How does a small helical protein hold on to a surface where greasy side chains lie right beside charged ones? It has to cover the nonpolar patches without stranding the neighbouring charges away from water. That is the problem posed by this helical site on ejaculatory bulb-specific protein 3, from bees (Anthophila). Every structure and binding outcome here is computed, and none is measured in an assay.

Our target is: MLFAIFAITFAEEEEKYSSKYDDIDIDEILANPKLRNQYLDCYLGRKPCLTADAKYFKDKFPEAMATKCKKCTDKQVIFFDKAVSWFTENEPENWKKIVETAIRDAQNKEKE

We start from this 78-residue minibinder: MSEAEKAMKEAIEEARRRGLTGPSDIHDLVQPVLEKFSKEEIKEVIKYVEEVKKEAEGKDLPDEIMLVLMLLNLVISL

In silico complex, binder last:
């Protein structure tokens, strides 16, 4: 009985992404062209992901977009919102590439 | 056209009418379609949206069409 009650209560609670990398400085990343482009190139698959946080957020970004950040920590909501806003406002062609990559990767995953 | 495709057409027309191009606004318009229809019905909606995209080929692709296509593909891949 206790497991059933706990499982029902726990099943209503949404699991969040790990907070292990919540200490990144998204404003510093976006303001620095070299750093920003390293993250962008990692996401687009043009270059290896150089840091664990870049790999982690690359792996979570598609689901975060699909779910309106349902599983994001409060800091991660801010991270993705700032990143999306920055690219849509400042580099719309790169924003289109980010979207196209998400489409392509999702279609490839469906084929597996 | 299926009920799912008709619902998606109406959502796209609403986005265009309101000039909505942001990911959050587009997600809000698409969410009722995602919640109401099965994964298999959503796969047919993807084909419909791909045809809408094809009609825009050779022009700048409208942001709402790209975002709709992204959201549909992401959801069915989860």
């Amino acid at each position: 009985m206790l497991f059933a009650i706990f499982a029902i209560t726990f099943a209503e609670e949404e699991e969040k992404y790990s907070s292990k990398y919540d200490d990144i400085d998204i404003d510093e990343i976006l303001a620095n062209p070299k750093l920003r482009n390293q993250y962008l190139d990692c996401y687009l698959g043009r270059k290896p992901c150089l840091t664990a946080d870049a790999k982690y957020f690359k792996d979570k970004f598609p689901e975060a977009m699909a779910t309106k950040c349902k599983k994001c920590t409060d800091k991660q909501v801010i991270f993705f919102d700032k990143a999306v806003s920055w690219f849509t406002e400042n580099e719309p062609e790169n924003w289109k590439k980010i979207v196209e990559t998400a489409i392509r990767d999702a279609q490839n995953k469906e084929k597996e | 056209m299926s009920e799912a495709e008709k619902a998606m057409k109406e959502a796209i027309e609403e986005a265009r009418r309101r000039g909505l191009t942001g990911p959050s606004d587009i997600h809000d318009l698409v969410q009722p379609v995602l919640e109401k229809f099965s994964k298999e019905e959503i796969k047919e909606v993807i084909k419909y949206v791909e045809e809408v995209k094809k009609e825009a080929e050779g022009k700048d692709l409208p942001d709402e069409i790209m975002l709709v296509l992204m959201l549909l593909n992401l959801v069915i891949s989860l």

The binder's fourth helix lies against target Met65, Val99, Ala102 and Ile103, while its second and third helices add salt bridges to target Lys68 and Glu110. Each candidate carries mutations in the binder and is compared with the reference, the best design so far.

We begin with L69I/M70F. In the fourth helix, Leu69 touches target Ile103, and Met70 touches target Met65, Val99, Ala102 and Ile103. The variant is predicted to bind far worse. No reliable bound arrangement emerges, so we have no new contacts to read and cannot divide the blame.

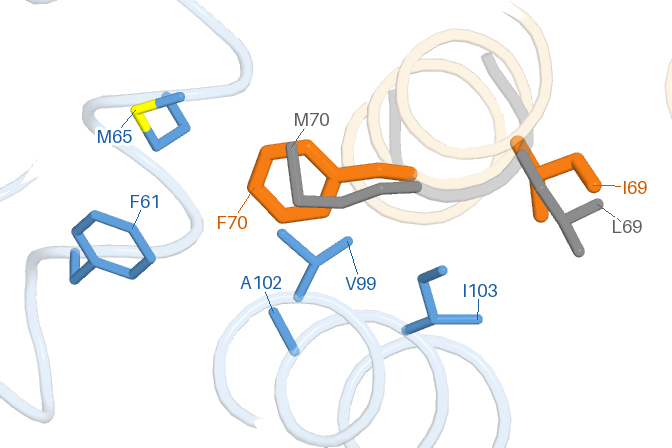
L69I/M70F near target Met65, Val99 and Ile103, with old side chains gray, new ones orange and target residues blue. Throughout, dashed lines are the polar contacts of just the one model drawn; the text counts only contacts that most of the models share.

Next is M66R, a turn earlier, where methionine rests against target Lys96 and Val99. This binder should bind far less avidly than the reference. Its placement on the target is uncertain, but a positive charge plausibly sits badly between a lysine and a nonpolar valine.

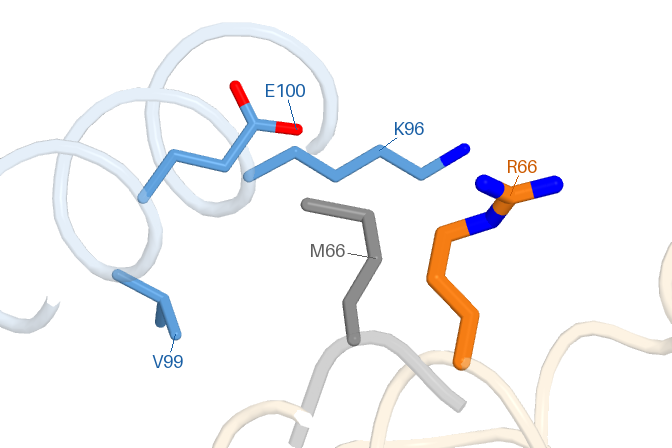
M66R beside target Lys96, Val99 and Glu100.

The binder is now altered by P23K/I76V. Pro23, in the second helix, nestles against target Met65, Val84 and Trp95, while Ile76, in the fourth, grazes target Glu110. The predicted grip loosens greatly. Val76 meets that glutamate, but Lys23 keeps only target Val84, and binder Ser24 loses its hydrogen bond to target Lys68. Trading a compact ring for a long, charged chain is the likelier culprit, though the mutations are not separated.

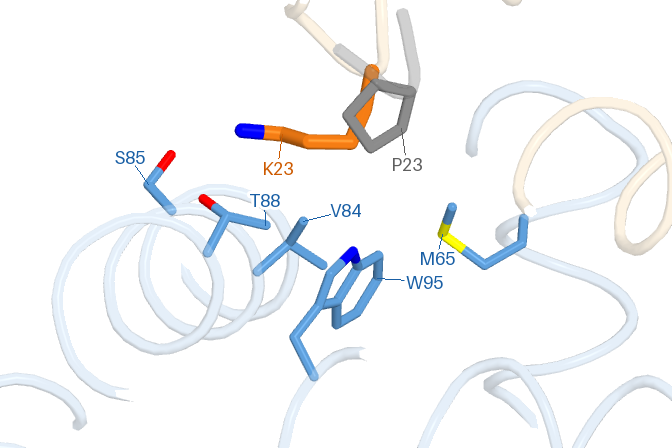
P23K among target Met65, Val84 and Trp95.

Consider L74V/L78F. Leu74, late in the fourth helix, touches target Pro62 and Ala66, and the terminal Leu78 touches target Glu63. Against the reference, this candidate ranks about equally for predicted binding. Both replacements keep those partners, suggesting some latitude in nonpolar size here. We keep the starting design.

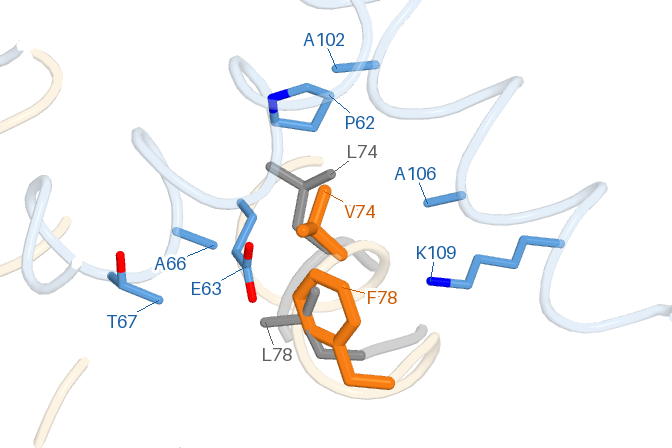
L74V/L78F with target Pro62, Glu63 and Ala66.

What about L74R, replacing that same leucine against target Pro62 and Ala66? The binder is expected to hold on much more loosely. Arginine forms salt bridges with target Glu63 and Asp105 but leaves the proline, while binder Met70 loses target Ile103 and binder Leu78 loses target Glu63. The new charge pairs apparently cannot repay the disturbed packing.

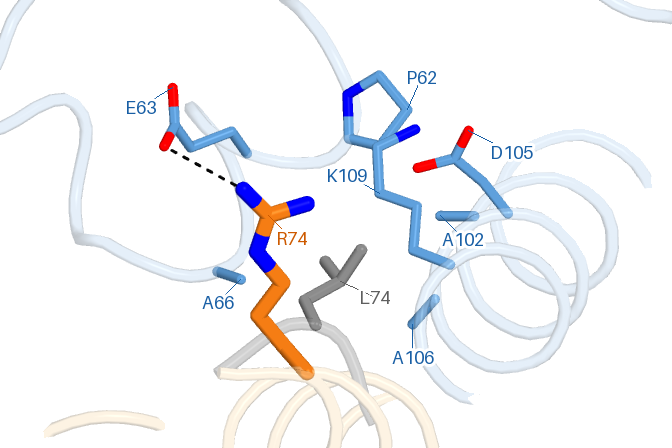
L74R with target Pro62, Glu63, Ala66 and Asp105.

Now we come to D63I, early in the fourth helix, where aspartate only brushes target Lys96. Predicted binding gets better. Ile63 settles against target Trp95, so the gain probably comes from exchanging a little-used charge for hydrocarbon that covers an aromatic ring. This candidate becomes the reference.

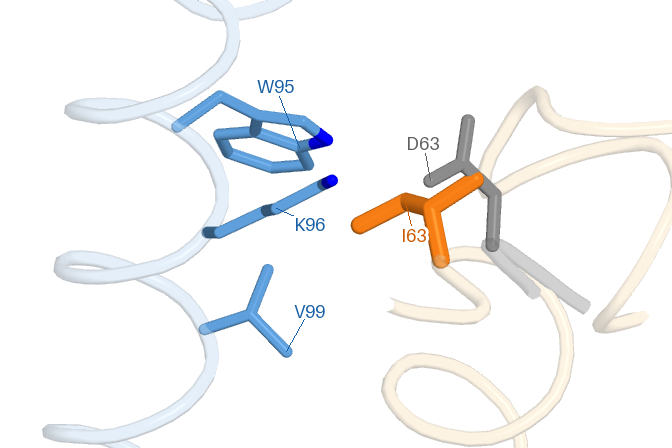
D63I beside target Trp95, Lys96 and Val99.

On that background, L69F changes the leucine lying against target Ile103. The variant binds far worse in the prediction. Phenylalanine still reaches the isoleucine, but binder Glu50 loses its hydrogen bond to target Gln107. Perhaps the ring crowds this corner.

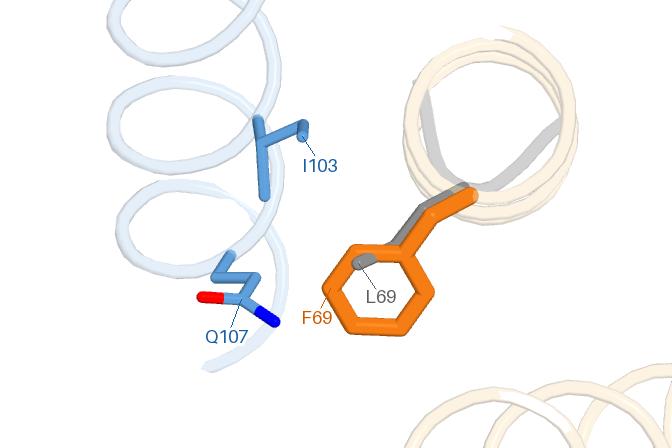
L69F beside target Ile103 and Gln107.

Take M70F alone, at the methionine spanning target Met65, Val99, Ala102 and Ile103. This binder should bind much less avidly than the reference. The ring picks up target Pro62 and Ala66 and gives up Val99, while binder Ser77 and Leu78 lose their packing. A rigid ring may be levering the end of the helix away.

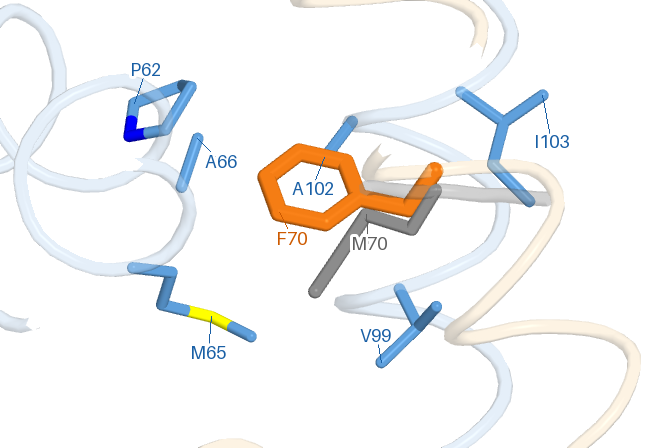
M70F among target Pro62, Met65, Ala66 and Val99.

With L69M we again alter the leucine touching target Ile103. The modelled grip loosens. Methionine keeps the same partner, so the contacts alone do not explain the loss.

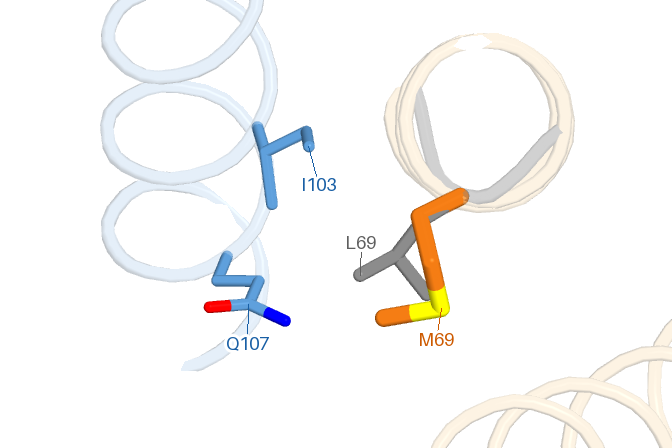
L69M near target Ile103 and Gln107.

Then comes M66L/L74I. In the current reference, Met66 touches target Lys96, Val99 and Glu100, and Leu74 touches target Pro62. Set against that design, the candidate ranks higher for predicted binding. Leu66 keeps the lysine and glutamate, Ile74 reaches target Ala66 as well as Pro62, and binder Asp60 gains a salt bridge to target Lys96. The helix may seat better, though neither mutation can claim the credit alone. Both are carried forward.

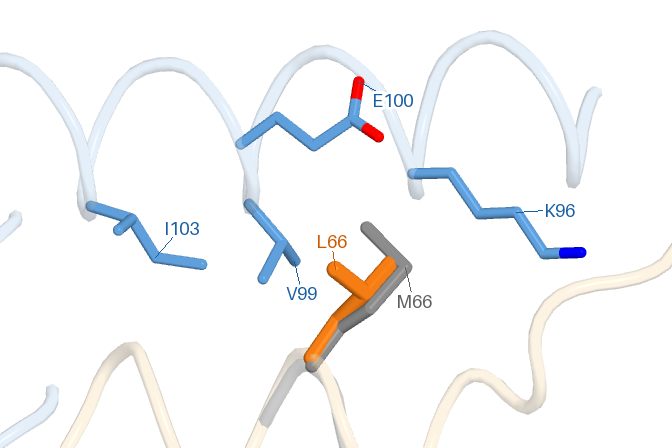
M66L with target Lys96, Val99 and Glu100.

As for M70V, it shortens the side chain lying across target Met65, Val99, Ala102 and Ile103. Computed binding is far looser. Valine retains all those neighbours, so the contacts offer no clear cause. It may fill the space less fully, and a side chain branched at the beta carbon suits a helix less well.

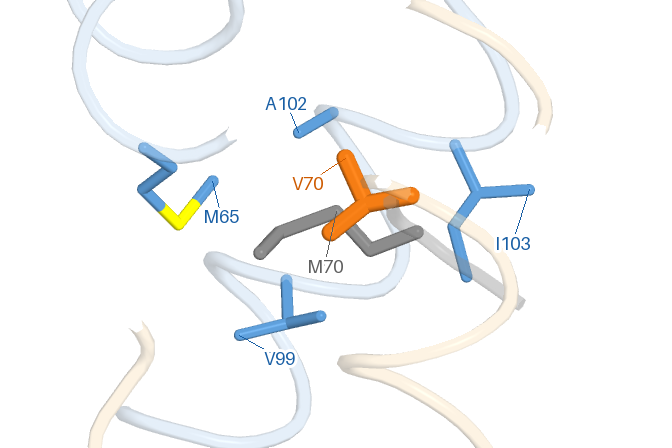
M70V among target Met65, Val99, Ala102 and Ile103.

We turn to E64Q/S77Q, at opposite ends of the fourth helix. Glu64 has no lasting contact with the target, and Ser77 leans on target Ala106. Here, predicted binding improves. Gln77 hydrogen-bonds to that alanine's backbone, while Gln64 still finds no steady partner. Elsewhere, binder Thr21 engages target Thr88 and Trp95, and binder Ile63 reaches target Val99. Glutamine's longer reach at position 77 is an attractive explanation, but removing the charge at 64 could also matter. The pair enters the reference.

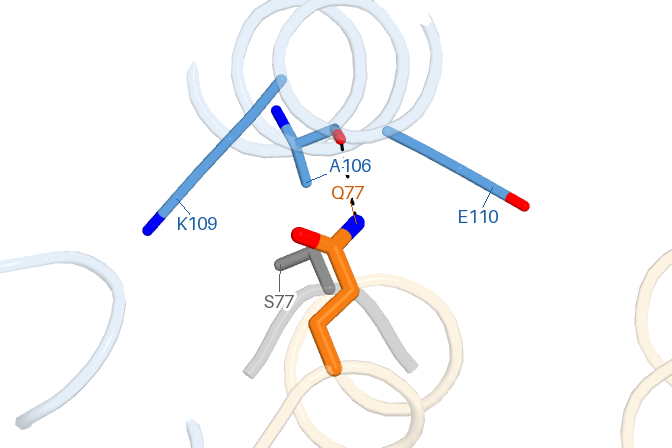
S77Q beside target Ala106, Lys109 and Glu110.

In L61F/L69S, the loop residue Leu61 hydrogen-bonds through its backbone to target Lys96, and Leu69 touches target Ile103. The variant is predicted to bind far worse. Both contacts survive, leaving the cause unclear. A small, polar serine probably covers isoleucine poorly, but the phenylalanine may contribute.

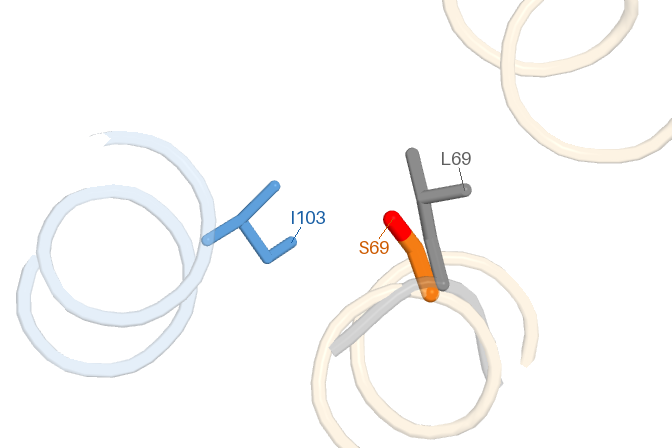
L69S next to target Ile103.

Back in the second helix, P23L replaces the proline against target Met65, Val84 and Trp95. This binder should bind less avidly than the reference. Leucine keeps only the methionine, and binder Thr21 lets go of target Thr88 and Trp95. Being nonpolar seems insufficient here, and proline's compact shape may also position the adjoining loop.

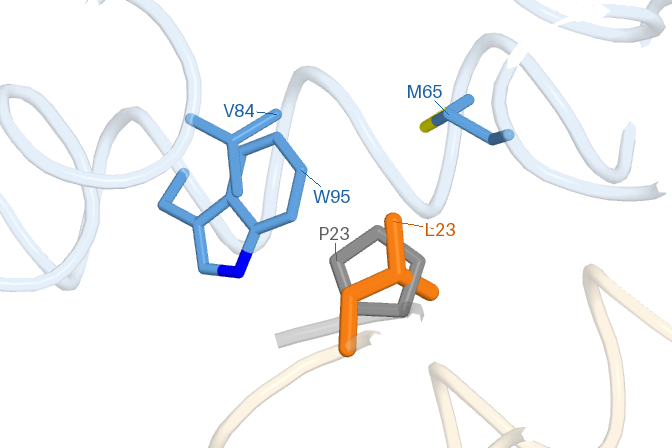
P23L among target Met65, Val84 and Trp95.

The mutation L66I alters a leucine that now touches target Lys96, Glu100 and Ile103. The predicted grip stays about as it was. Isoleucine exchanges target Ile103 for Val99, while binder Ile63 loses that valine, which looks like an even trade. The reference keeps leucine.

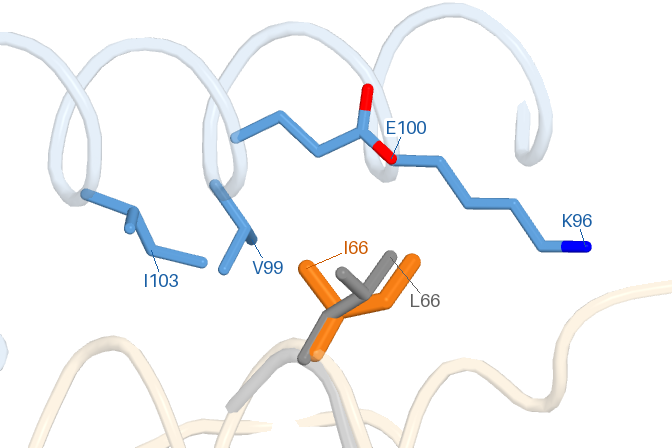
L66I with target Lys96, Val99, Glu100 and Ile103.

Now take L67K/M70I. Leu67 rests on target Val99, and Met70 shares that valine while touching target Met65, Ala102 and Ile103. Compared with the reference, the candidate ranks far lower for predicted binding. It yields no trustworthy complex. Burying a lysine and reshaping position 70 could each be costly, and we cannot tell their effects apart.

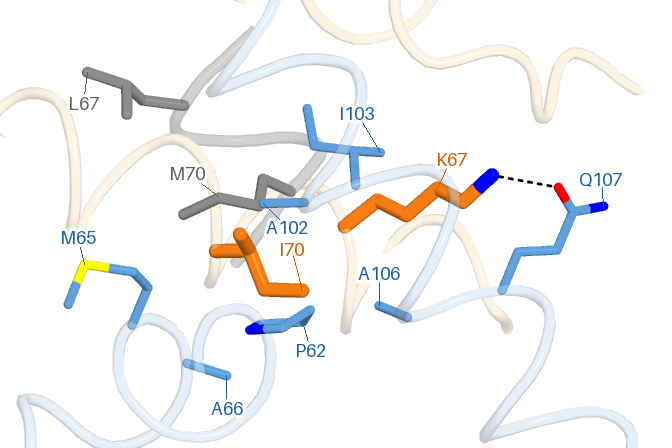
L67K/M70I near target Met65, Ala102 and Ile103.

The best design overall is therefore D63I/E64Q/M66L/L74I/S77Q, which is predicted to bind far better than the start and has a confidently modelled interface.

Its sequence is: MSEAEKAMKEAIEEARRRGLTGPSDIHDLVQPVLEKFSKEEIKEVIKYVEEVKKEAEGKDLPIQILLVLMLLNIVIQL

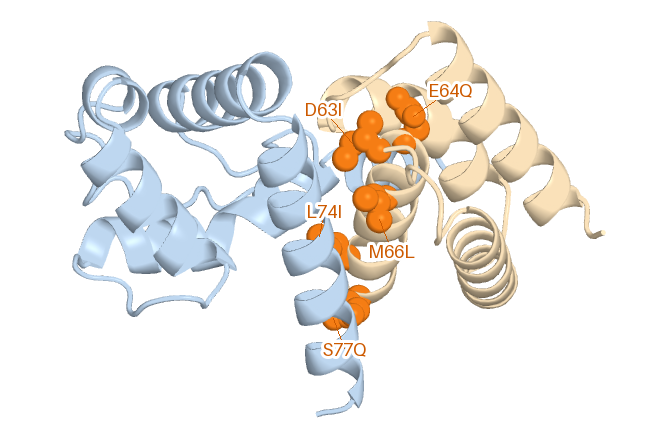
The whole final complex, with the target pale blue, the binder pale orange and the side chains changed by D63I/E64Q/M66L/L74I/S77Q as orange spheres.

So what does this target want from a binder? The predictions favor a nonpolar core of particular shapes: methionine at binder position 70 against target Met65, Val99, Ala102 and Ile103, leucine at 69 against target Ile103, and proline at 23 against target Met65, Val84 and Trp95. They favor extending that core toward target Trp95 with isoleucine at 63. There is more freedom at 66, which takes leucine or isoleucine, and at 74, where branched aliphatic side chains appear acceptable.

Around the core, the favored design uses polar groups, pairing binder Asp28 with target Lys68, binder Asp60 with target Lys96, binder Glu50 with target Gln107, and binder Gln77 with the backbone of target Ala106. The predictions argue against phenylalanine at 69 or 70, valine at 70 and arginine at 66 or 74, and, less certainly, against lysine at 23 or 67. They favor keeping charge at the edges and preserving close nonpolar packing in the middle, even when a new salt bridge is on offer.